The target is a GNAT family acetyltransferase from Pseudomonadaceae.

Target sequence: MPADIHQLTPLLYPLANRFYRQHQRGTKVGRQHLVWVGKKHDLIVSALCLTPISHGHWLTSLLVAPSHRRLGLAAMLLKHIRHEYAGPIWLFCAPELRPLYEQTGYRVASELPESLQDKLLRYRRHKTLIALINSPPV

Starting nanobody, numbered sequentially: EVQLVESGGGLVQPGRSLTLSCAASGSTFSYYQMGWYRQAPGKQRELVAAILSGLAYYADSVKGRFTISRDNAKNSIYLQMNSLRPEDTALYYCARNVPGDPTAEYWGQGTQVTVSS

All structures and changes in binding described here are computed, not measured.

## Variant 1: G35Y + Y57L + P102L

In the binder, G35 (CDR1) grazes target L11, Y57 (CDR2) lies against the target helix at P14, L15 and R18, and P102 (CDR3) rests on target L34. This variant is predicted to be a far weaker binder than the parent sequence. It has no reliable pose, and the loss cannot be assigned to any one swap.

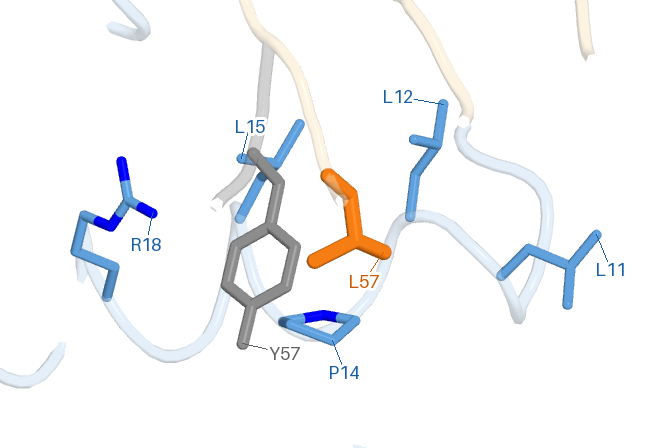
Y57L beside target P14, L15 and R18, with the old side chain gray, the new one orange and target residues blue. Each close-up shows one of several predicted models, with close polar atoms joined by dashes; the discussion ignores those that don't recur across predictions.

## Variant 2: S53H

S53 in CDR2 just brushes target K39. Once S53H is made, the binder is expected to grip far more loosely than the parent sequence does. No dependable complex emerges; the ring may be hard to accommodate in this version of the loop.

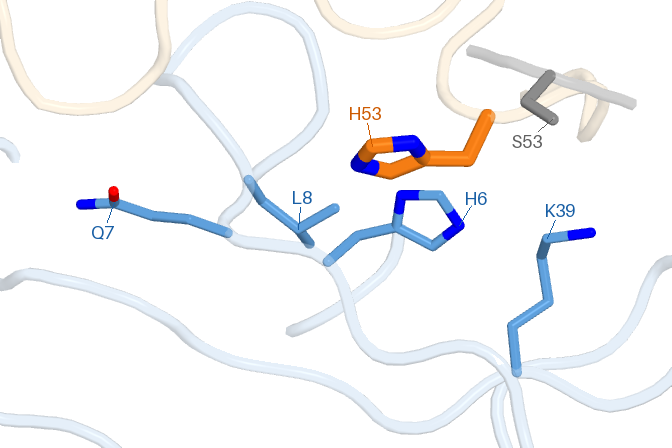
S53H near target H6 and K39.

## Variant 3: L52G

L52 in CDR2 leans on target H6 and L12. Against the parent sequence, L52G loses heavily on predicted affinity. With no trustworthy pose to inspect, the contacts cannot tell us why.

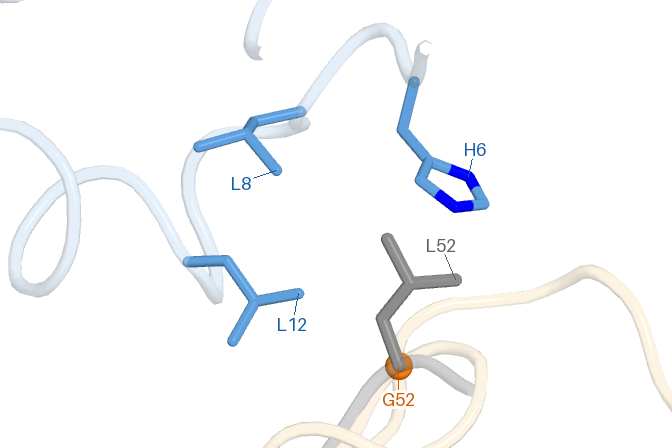
L52G with target H6, L8 and L12.

## Variant 4: N97G

N97 in CDR3 sits against target loop residue T9. N97G improves predicted binding, and this variant becomes the parent sequence.

The glycine only skims target T9 and L11. Binder Y37 gains a hydrogen bond to the target L11 backbone, and binder P99 meets target Q7. In exchange, binder Q33 loses its bond to the target T9 side chain, and binder L47 and A50 leave target L11. Removing the asparagine probably lets the interface settle differently.

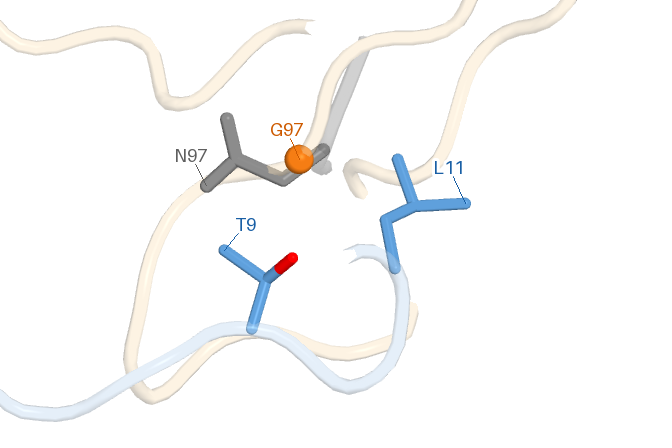
N97G beside target T9 and L11.

## Variant 5: G100Q

G100 in CDR3 makes glancing contact with target Q7. The G100Q variant is about the same as the parent sequence in predicted binding and is not kept. Glutamine engages target Q7 no more than glycine does, suggesting that a side chain has little to do here.

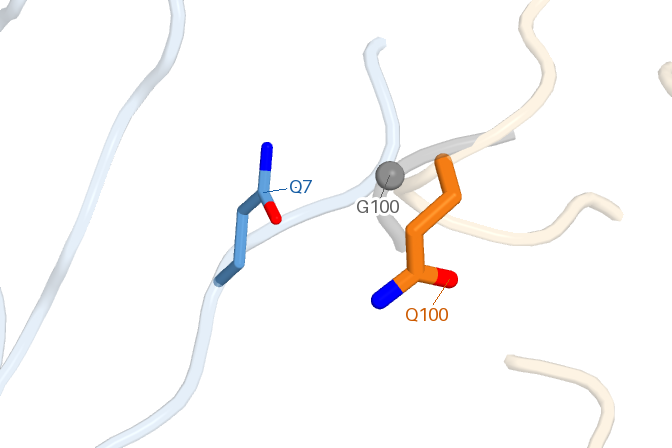
G100Q next to target Q7.

## Variant 6: A50Y

A50 in CDR2 nestles against target L12. With A50Y in place, the modelled grip is far looser than that of the parent sequence. The binder cannot be placed reliably, plausibly because a space suited to a methyl group cannot take an aromatic ring.

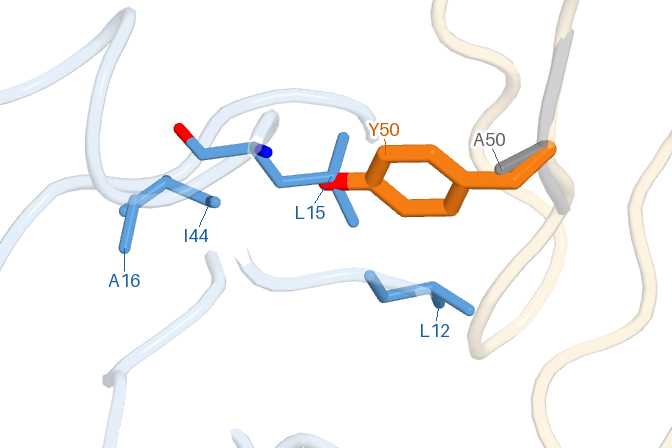
A50Y among target L12, L15, A16 and I44.

## Variant 7: S53I + Y57L + P99L

Binder S53 lightly touches target H6 and K39, Y57 covers target P14, L15 and R18, and P99 in CDR3 rests on target Q7. Against the parent sequence, this variant loses badly on computed affinity and has no convincing pose. It shares Y57L with variant 1, which casts suspicion on that swap, although neither variant isolates it.

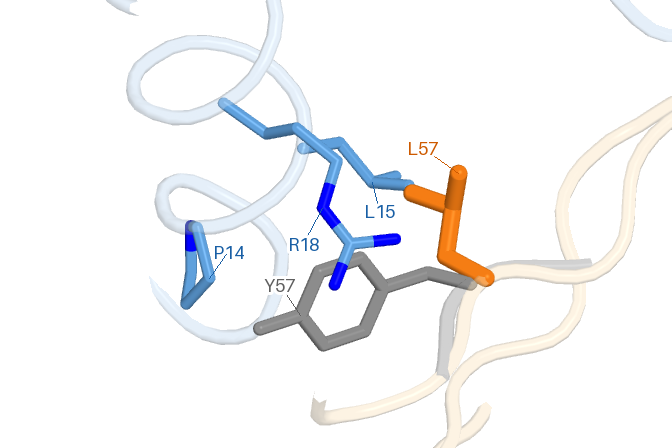
Y57L facing target P14, L15 and R18.

## Variant 8: L55V + Y58K + V98K

In CDR2, L55 contacts target K39, D42 and I44, and the Y58 backbone hydrogen-bonds to target R18; V98 in CDR3 grazes target T9. Together these swaps hardly move predicted binding, so the parent sequence stays.

V55 only brushes target K39, H41 and D42, K58 has no steady partner, and K98 still grazes target T9. Binder P99 picks up target L8. Either the lost contacts matter little or the changes offset one another.

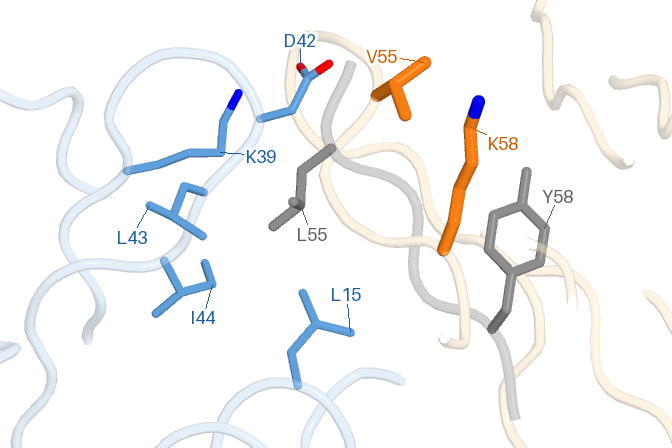
L55V + Y58K with target L15, K39, D42 and I44.

## Variant 9: Q33H

Q33 in CDR1 hydrogen-bonds to the backbone of target Q7 and T9 and fits against target L8, T9 and L12. The Q33H variant is predicted to be a weaker binder than the parent sequence.

Histidine keeps only the packing against target T9, while binder A50 leaves target L12 and binder P99 leaves target Q7. Glutamine's flexible amide can both donate and accept hydrogen bonds along an exposed backbone, with a geometry the ring apparently cannot match.

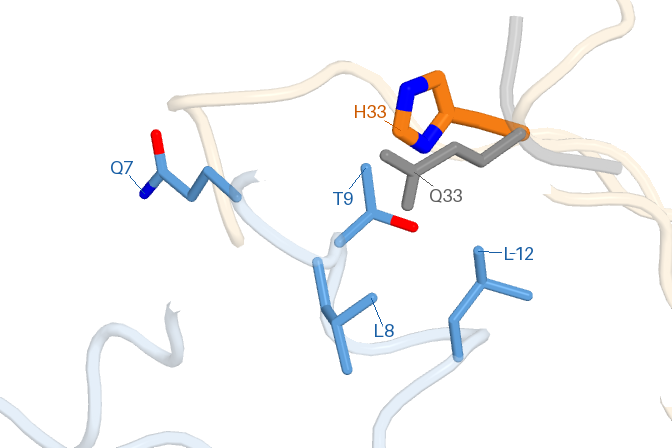
Q33H alongside target Q7, L8, T9 and L12.

## Variant 10: Y57Q

Binder Y57, spanning target P14, L15 and R18, now changes alone. Once Y57Q is made, the binder is expected to hold far more loosely than the parent sequence does, and no reliable pose is found. This helix surface probably needs a broad aromatic face, which would also fit both variants carrying leucine here.

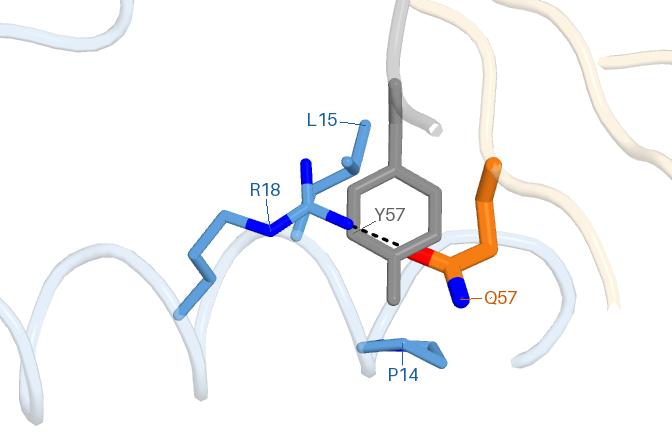
Y57Q beside target P14, L15 and R18.

## Variant 11: A95I + G97H + P99Q

In CDR3, A95 contacts target L11, G97 skims target T9 and L11, and P99 lies on target Q7. Against the parent sequence, this variant roughly ties on predicted affinity and is not carried forward.

I95 and Q99 keep the same partners, while H97 presses on target T9 and L11 and hydrogen-bonds to T9. Binder Q33, A50 and L52 regain contacts, but framework Y37 loses target L11 and framework L47 loses target P14. The gains and losses may cancel. In this company, at least, position 97 need not be small.

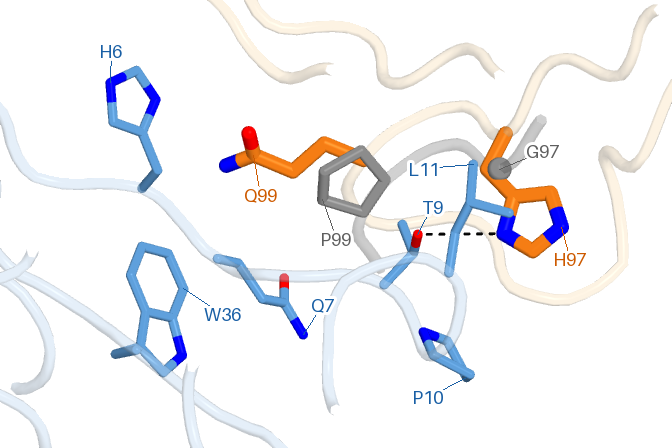
G97H + P99Q near target Q7, T9 and L11.

## Variant 12: L52G

The swap from variant 3 is now made with G97 present, where binder L52 leans on target H6 alone. Here L52G greatly improves predicted binding and joins the parent sequence.

G52 merely brushes target L12. Binder Q33 recovers its bond to the target T9 side chain, and binder L47 and A50 return to target L11. The hydrogen bonds from binder Y37 to target L11 and from binder Y58 to target R18 disappear. Only N97G separates this variant from variant 3, so the effect depends on position 97. Perhaps trimming both sites allows a close fit that the asparagine obstructs.

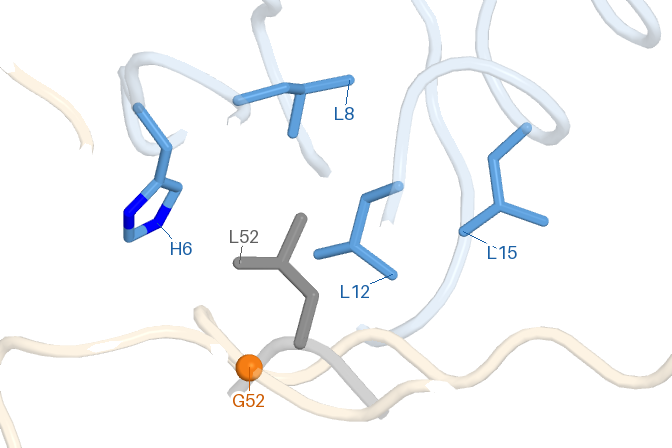
L52G with target H6, L8, L12 and L15.

## Variant 13: Y31K + S53H + A56T

Y31 in CDR1 has no steady target contact; in CDR2, S53 now rests on target H6 and A56 grazes target L15. This variant is predicted to be a stronger binder than the parent sequence and replaces it.

H53 stays on target H6 and adds a backbone hydrogen bond to target K39, while K31 and T56 gain no contacts. In CDR3, the backbones of G100 and P102 bond to target Q7 and R31, respectively, though binder A50 leaves target L12. No single swap can take the credit. S53H, so costly in variant 2, is tolerated here, possibly because neighboring G52 gives the loop room.

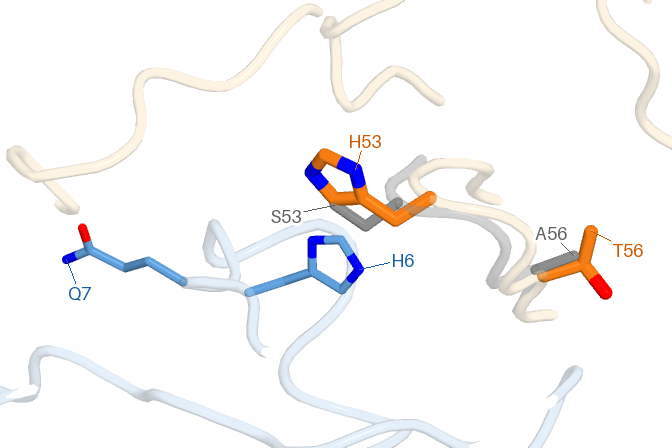
S53H + A56T with target H6 and Q7.

## Variant 14: G54S

G54 in CDR2 lightly touches target D42. With G54S made, the computed grip is looser than that of the parent sequence.

Serine hydrogen-bonds to target K39, but binder H53 loses both its own bond to that lysine and its contact with target H6. Glycine probably permits a loop shape that is worth more than the new bond.

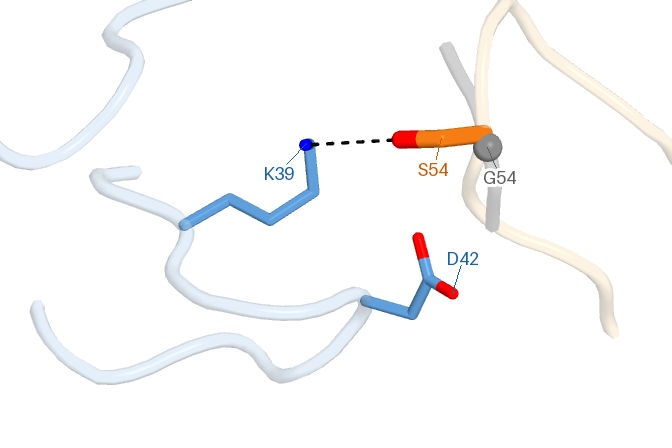
G54S near target K39 and D42.

## Variant 15: H53T

Binder H53 lies against target H6 and bonds through its backbone to target K39. Against the parent sequence, H53T about ties on predicted affinity and is not adopted. Threonine preserves both interactions, so neither seems to require the ring.

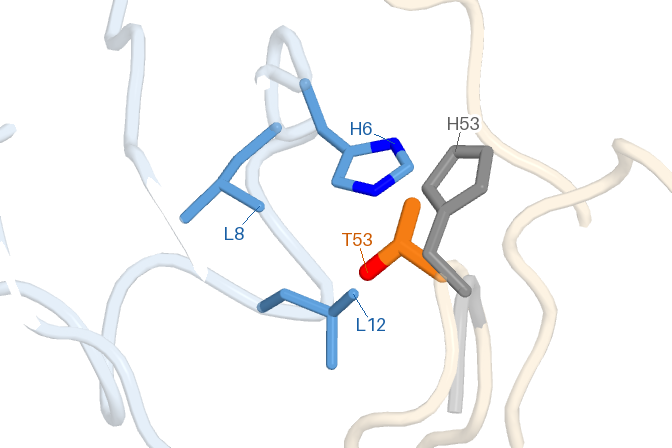
H53T beside target H6, L8 and L12.

## The overall best and what the target wants

The best design is variant 13, carrying Y31K + L52G + S53H + A56T + N97G. Its interface is modelled with confidence, and it is predicted to bind far better than the starting nanobody.

Final sequence: EVQLVESGGGLVQPGRSLTLSCAASGSTFSKYQMGWYRQAPGKQRELVAAIGHGLTYYADSVKGRFTISRDNAKNSIYLQMNSLRPEDTALYYCARGVPGDPTAEYWGQGTQVTVSS

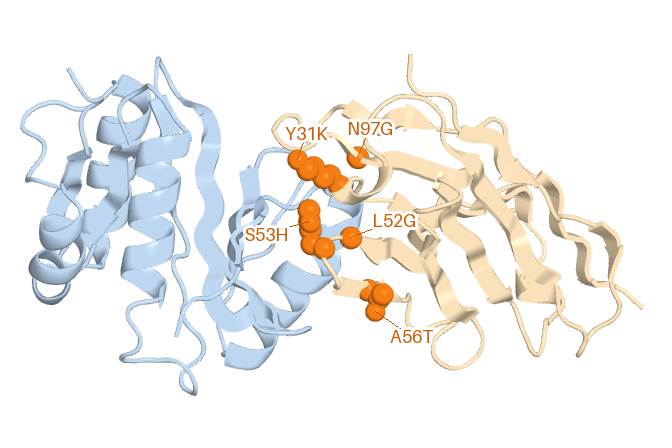
The final complex, with the target pale blue, the binder pale orange and side chains that differ from the start as orange spheres.

The predictions favor a binder that pairs with the target backbone at Q7 and T9 and covers the hydrophobic helix face at target L11, L12, P14 and L15. On the binder, that means glutamine at 33, an aromatic tyrosine at 57 and a small side chain at 50, supported by framework Y37 and L47. Around this core, binder L55 reaches target K39, D42 and I44, while binder P102 and E105 engage target R31, the glutamate through a salt bridge.

They also favor glycine at binder positions 52 and 97 together, and glycine at 54. With those in place, position 53 accepts histidine or threonine. The swaps to avoid are those that put a large ring at 50, remove the ring at 57, trade the amide at 33 for histidine, put serine at 54, or introduce G52 or H53 alone into the starting sequence.